Biochemist: The target is bis(5'-nucleosyl)-tetraphosphatase [asymmetrical]: MTTEVASGAVVYRVKKGQPEYLLLKSATSNFWGFPKGHVEGDEKLDETAIREIREETQLHVQIDTHYHDELQYDMANGNHKEVHLFTSEVPADAQVTKQDVEISDYGWFTAAEAVDRLTYDNLKQLMKRAHQYISAKIAAK

The starting minibinder has 72 residues: QSIAEYRALMRSRGEPLYVYRKRLLRLYDEANEPEHGRTAEEVAAIYARLRGQLPERDREAFREAYRFLFGA

The two are predicted to dock like this:
Amino acid sequence: MTTEVASGAVVYRVKKGQPEYLLLKSATSNFWGFPKGHVEGDEKLDETAIREIREETQLHVQIDTHYHDELQYDMANGNHKEVHLFTSEVPADAQVTKQDVEISDYGWFTAAEAVDRLTYDNLKQLMKRAHQYISAKIAAK
Amino acid sequence: QSIAEYRALMRSRGEPLYVYRKRLLRLYDEANEPEHGRTAEEVAAIYARLRGQLPERDREAFREAYRFLFGA
Repeated sequence: MTTEVASGAVVYRVKKGQPEYLLLKSATSNFWGFPKGHVEGDEKLDETAIREIREETQLHVQIDTHYHDELQYDMANGNHKEVHLFTSEVPADAQVTKQDVEISDYGWFTAAEAVDRLTYDNLKQLMKRAHQYISAKIAAK
Repeated sequence: QSIAEYRALMRSRGEPLYVYRKRLLRLYDEANEPEHGRTAEEVAAIYARLRGQLPERDREAFREAYRFLFGA
């Protein structure tokens, strides 16, 4: 058994005081999820998230490390998976250029739309937790 | 074969092969999801489609990456 580590972020923009969340559709599975990928080399988790977001969307982001969520599960092959997710705000007018080879579609979704669209139940629950944090952050401005 | 060894291989050659190796890693992740895993037949079909999208000169290296990840 080995532990496989991935990192990414809940990327959002704020329009009229309301957050909208970036979801990506895999060209491979047609599953919807957050931008993320495997740690490479000696990267720290936030460095992986920044790189994967840039590769998948061409967005250049900074990571809010005050929100750090983690999902763990056993894979079908017997390996263990850790998925680390942070949050990242981007400008309301940020332009996504999806990586066509890996990403077949993308969109900006409200929290409710994102929960409905996300394929995996653990990601739906993470979306709800991240939304609570992000909403509080927006309200505190 | 480990994911760490595969990650080292992902950078061994330039684009587009690096991006396609990332897609293989995504296919590996999705194939091994406990609730939504793909069958071996589905994985092979997706692999063949991805391989066909690459320039001819990169296809053998891509097959080696596939064997590395999936033990095929």

Where do they meet?

Structural biologist: The binder's second helix runs past the target's acidic E52, E55, E56 and E102, and also meets target V101, H38, S29 and M75 through N77. Its first helix lies against target E4, V39 and E40. Every structure and binding effect we discuss is computed rather than measured.

Biochemist: Each step compares a binder swap with the parent, the best design so far. What does N32->I do?

Structural biologist: It underperforms in silico. Binder N32, ending helix 2, rests against target M75 and hydrogen-bonds to the backbone of A76 and N77. The isoleucine variant cannot be placed reliably, so its contacts are unknown.

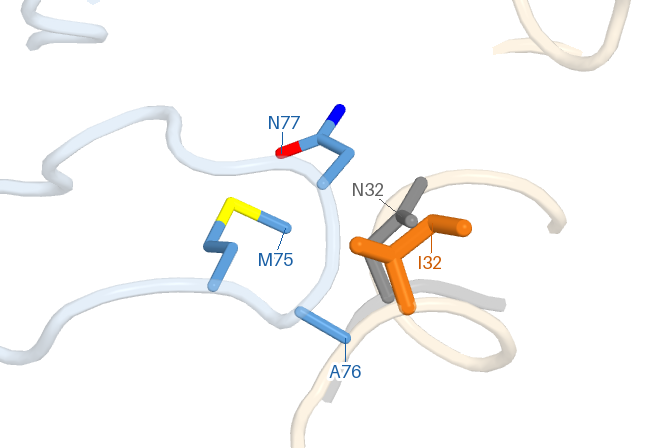
N32->I beside target M75, A76 and N77, with the old side chain gray, the new orange and target residues blue. These views use one predicted model apiece and draw its polar contacts as dashes; the text follows the consensus of the predictions, so the two can differ.

Biochemist: And E30->Q, on the same helix?

Structural biologist: Predicted affinity is lower. The glutamate hydrogen-bonds to target S29. Glutamine could in principle do likewise, but this complex is too uncertain to explain the loss.

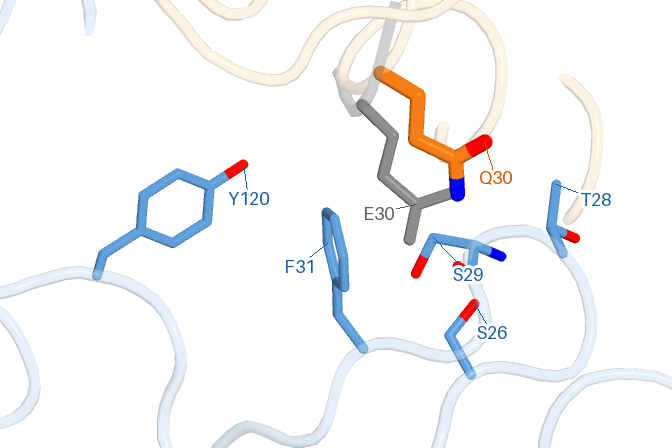
E30->Q near target S26, T28 and S29.

Biochemist: What about K22->Y?

Structural biologist: It is expected to be a weaker binder. This helix 2 lysine forms salt bridges with target E52 and E55. The variant has no dependable placement, but removing a positive charge from an acidic patch is a plausible cause.

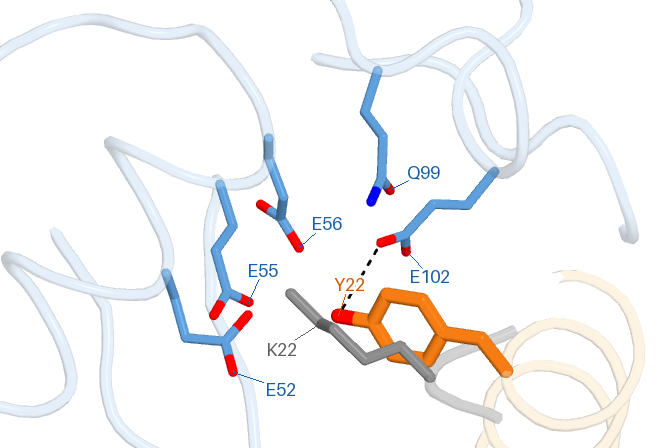
K22->Y with target E52, E55 and E102.

Biochemist: How does N32->Y fare?

Structural biologist: Predicted affinity is about unchanged. Tyrosine lies along target M75 through N77, keeping the backbone bond to A76 and losing the one to N77. Elsewhere, the binder gains bonds to target E4 and loses one to V39, so the changes may cancel.

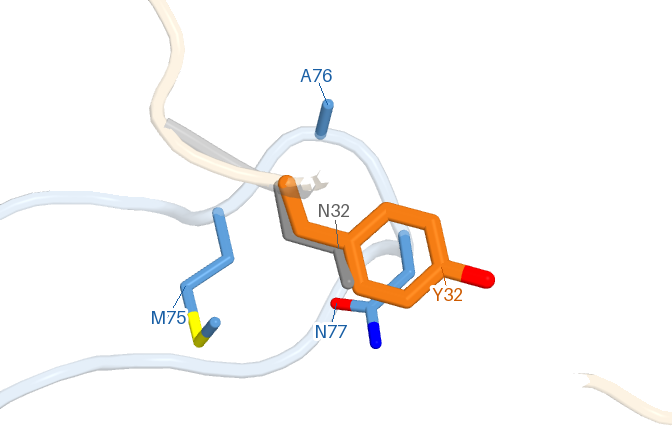
N32->Y alongside target M75, A76 and N77.

Biochemist: What happens with D29->L?

Structural biologist: A predicted loss. The aspartate, in helix 2, hydrogen-bonds to target H38 and pairs with target K81. Leucine's side chain can do neither, a likely explanation, though the resulting structure is uncertain.

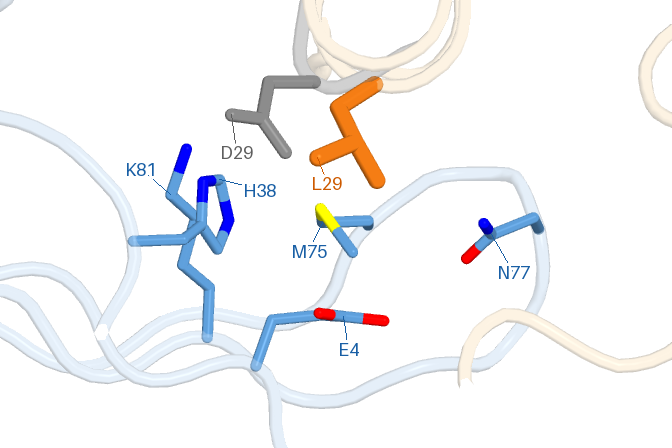
D29->L near target E4, H38 and K81.

Biochemist: And V19->E?

Structural biologist: It performs much like the parent in silico. Early in helix 2, valine touches target Q99 and V101. Glutamate gives up the V101 contact and hydrogen-bonds to Q99, but the like charge of target E102 may offset that bond.

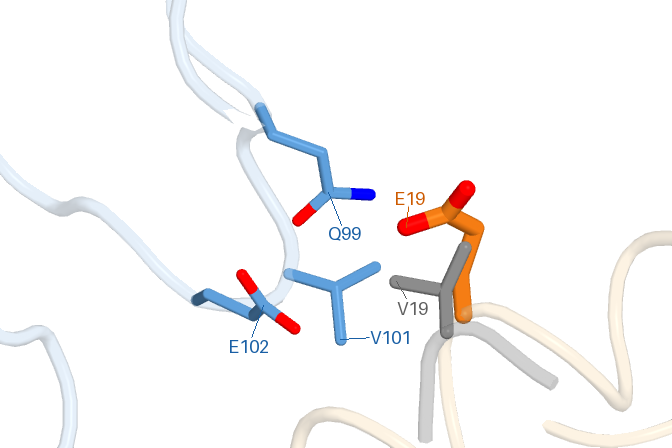
V19->E with target Q99, V101 and E102.

Biochemist: What does N32->D give?

Structural biologist: A large predicted loss, with no trustworthy geometry. Aspartate lacks the amide hydrogens that asparagine can donate to the backbone of target N77. Yet tyrosine gives up that bond harmlessly, so I suspect the added negative charge.

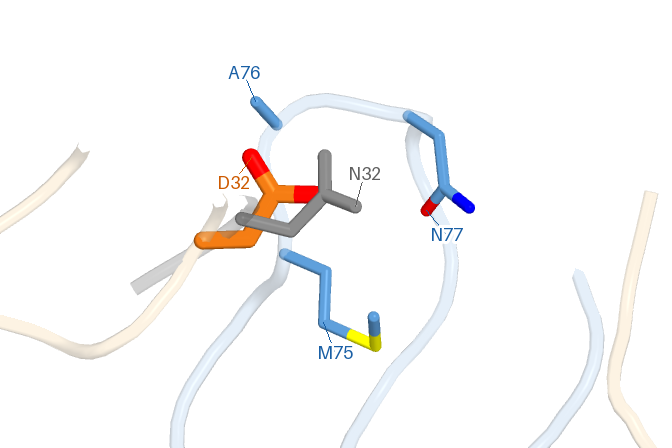
N32->D beside target M75, A76 and N77.

Biochemist: How about E30->Y?

Structural biologist: Affinity is expected to stay about level. Tyrosine loses the hydrogen bond to target S29 but still touches it and reaches target F31. Aromatic contact may supply compensation that glutamine cannot.

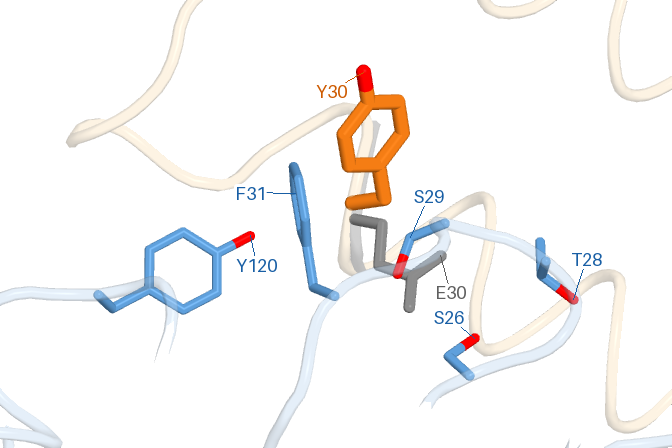
E30->Y near target S29 and F31.

Biochemist: And E30->P?

Structural biologist: Predicted affinity is far lower. Proline cannot make glutamate's side-chain bond to target S29, and it lacks the backbone hydrogen a helix needs. Distortion of helix 2 is my inference, since the complex is not reliably modelled.

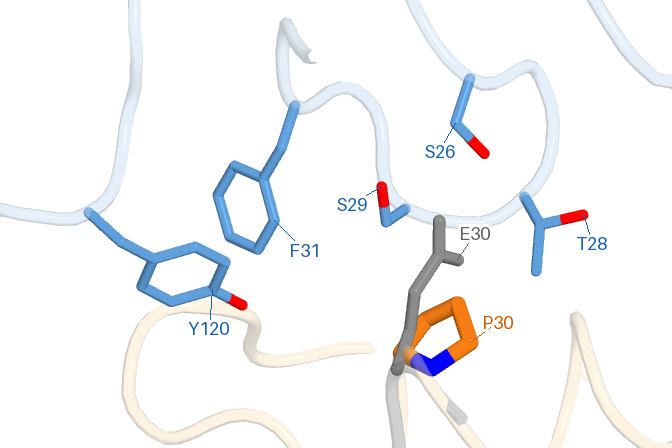
E30->P with target T28, S29 and F31.

Biochemist: In helix 1, what does R7->S do?

Structural biologist: It outperforms the starting design in silico and becomes the parent. Arginine lies against target V39 and E40, bonding to the V39 backbone, whereas serine hydrogen-bonds to E40. Binder A4 also reaches target E40, and binder R21 pairs with target E55. The smaller side chain may let the helices settle differently.

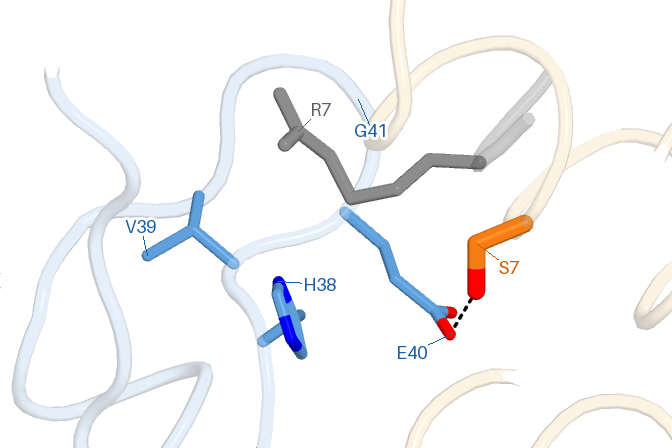
R7->S beside target V39, E40 and G41.

Biochemist: On that parent, what about R23->A?

Structural biologist: It is expected to be a much stronger binder, and is carried forward. This helix 2 arginine hydrogen-bonds to target T28 and the V101 backbone and touches E102, while alanine only grazes them. Binder E30 now bonds to target T28, and binder I46 touches it too, although helix 1 loses contacts, including the bond from binder S7 to target E40. Arginine's bulk may obstruct a better fit despite its own bonds.

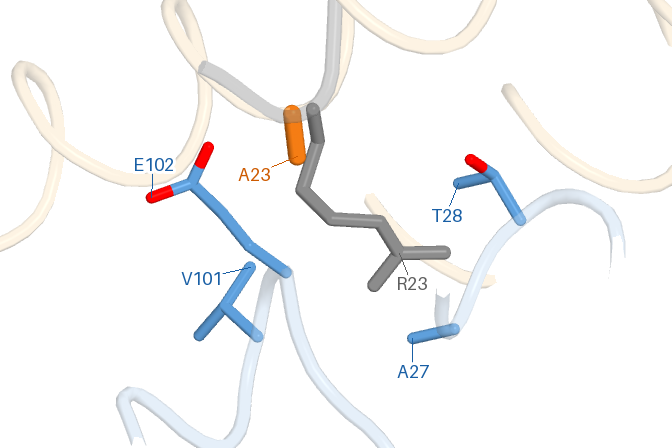
R23->A among target T28, V101 and E102.

Biochemist: How does K22->Y behave in this background?

Structural biologist: It is again expected to reduce affinity. Lysine here pairs with target E52, E55 and E102. Tyrosine touches the latter two and hydrogen-bonds to target E40, which apparently cannot replace the charge attraction.

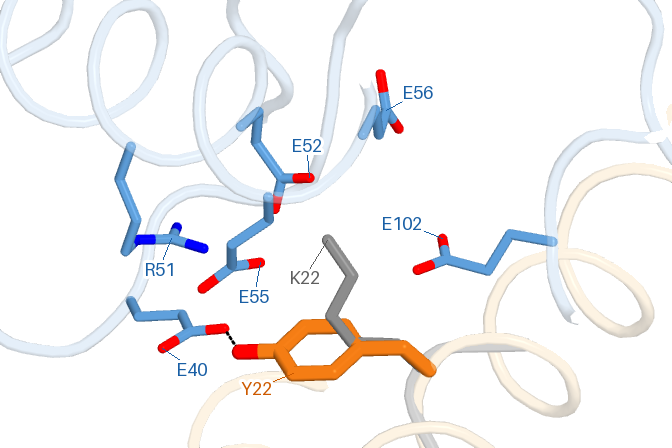
K22->Y with target E40, E52, E55 and E102.

Biochemist: And L50->M, in helix 3?

Structural biologist: No appreciable predicted change. Leucine just brushes target V101 and methionine makes no lasting contact, suggesting a peripheral position.

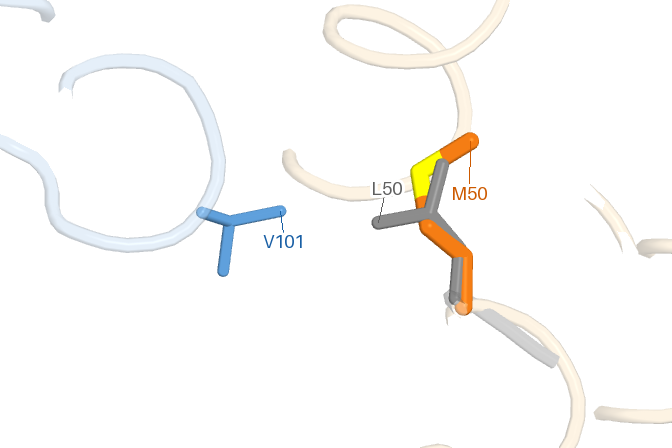
L50->M near target V101.

Biochemist: Next door, R49->K?

Structural biologist: It roughly ties with the parent in silico. Arginine bonds to the backbone of target A27, while lysine finds no consistent partner, so that bond seems dispensable.

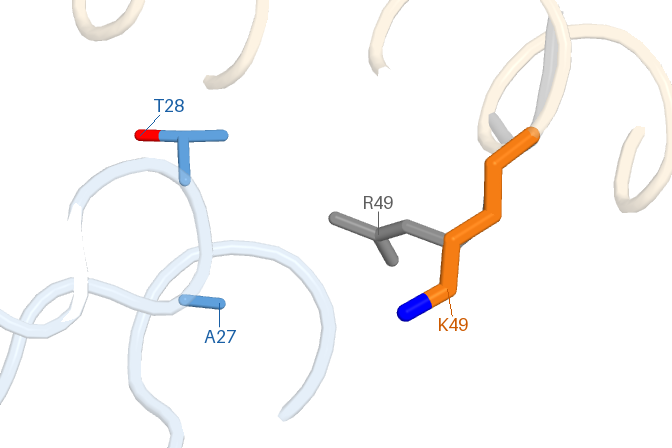
R49->K near target A27 and T28.

Biochemist: Back in helix 2, what does R21->Y do?

Structural biologist: It gives a predicted gain and joins the parent. Neither the arginine, in this background, nor the tyrosine steadily touches the target, so direct contacts do not explain it. The effect may be indirect: binder A4 gains a backbone bond with target G41, and binder R11 a salt bridge with target E43, while some contact with target T28 and S29 is lost.

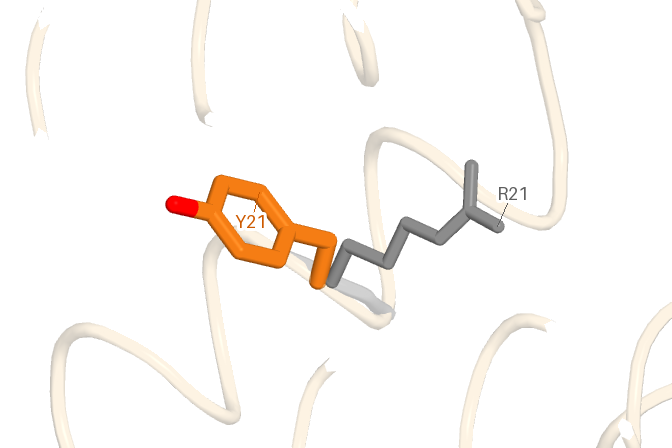
R21->Y, with no target residue close enough to be drawn.

Biochemist: What about Y20->F?

Structural biologist: Predicted affinity holds about steady. Either ring reaches from helix 2 to target V101, so the hydroxyl appears unnecessary.

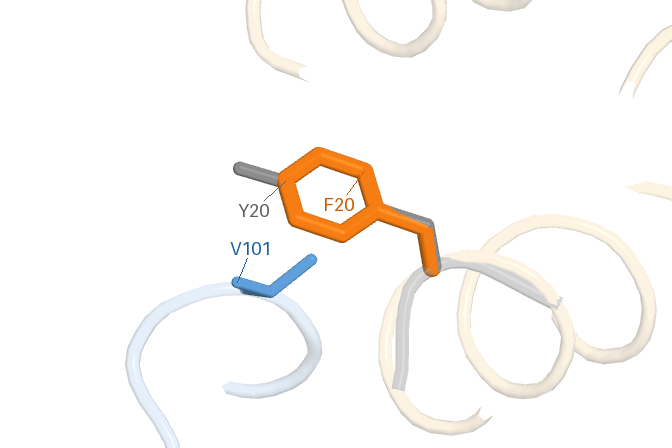
Y20->F beside target V101.

Biochemist: And Y18->N?

Structural biologist: Essentially neutral in silico. This helix 2 tyrosine hydrogen-bonds to target E40, R51 and E55, and asparagine keeps none of that. Binder R11 switches from target E43 to E55, which may compensate.

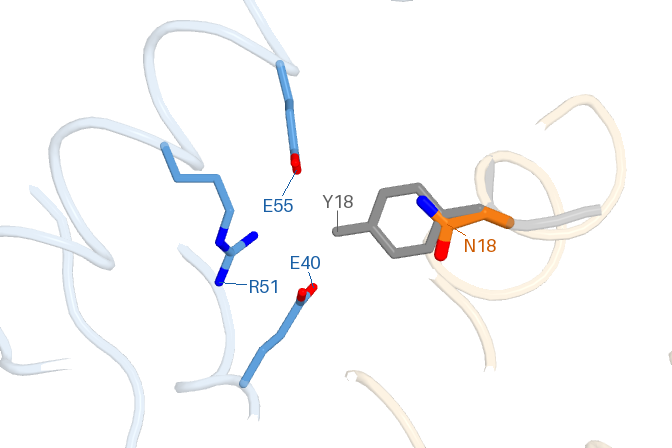
Y18->N with target E40, R51 and E55.

Biochemist: Which design is best overall?

Structural biologist: R7->S + R21->Y + R23->A, with a confidently modelled interface and far higher predicted affinity than the start. Its sequence is: QSIAEYSALMRSRGEPLYVYYKALLRLYDEANEPEHGRTAEEVAAIYARLRGQLPERDREAFREAYRFLFGA

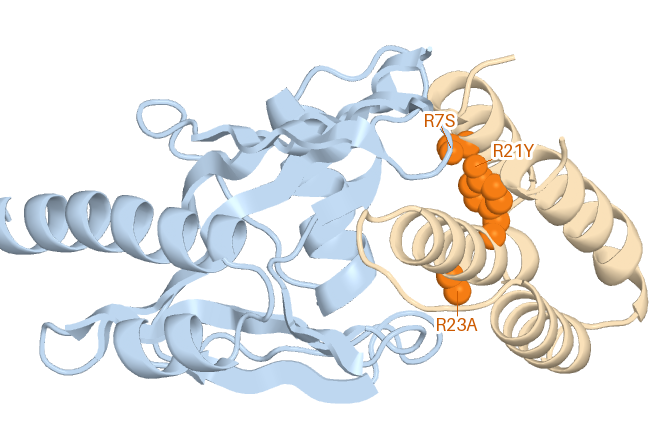
The final complex, target pale blue and binder pale orange, with side chains that differ from the start as orange spheres.

Biochemist: So what does this target want from a binder?

Structural biologist: The predictions favor an interface carried by helix 2, with a positive residue at binder position 22 facing target E52, E55 and E102, and aspartate at 29 for target H38 and K81. Binder R26 also pairs with the acidic patch, and binder Y28 bonds to target E4 and N77, though no swap tests either. Position 30 accepts glutamate or tyrosine, and 32 asparagine or tyrosine.

They also favor small side chains over arginine at binder positions 7 and especially 23, and tyrosine at 21, while 18, 19, 20, 49 and 50 tolerate the swaps tried. The choices to avoid, as modelled, are tyrosine at 22, leucine at 29, glutamine at 30 and isoleucine at 32, and above all proline at 30 and aspartate at 32.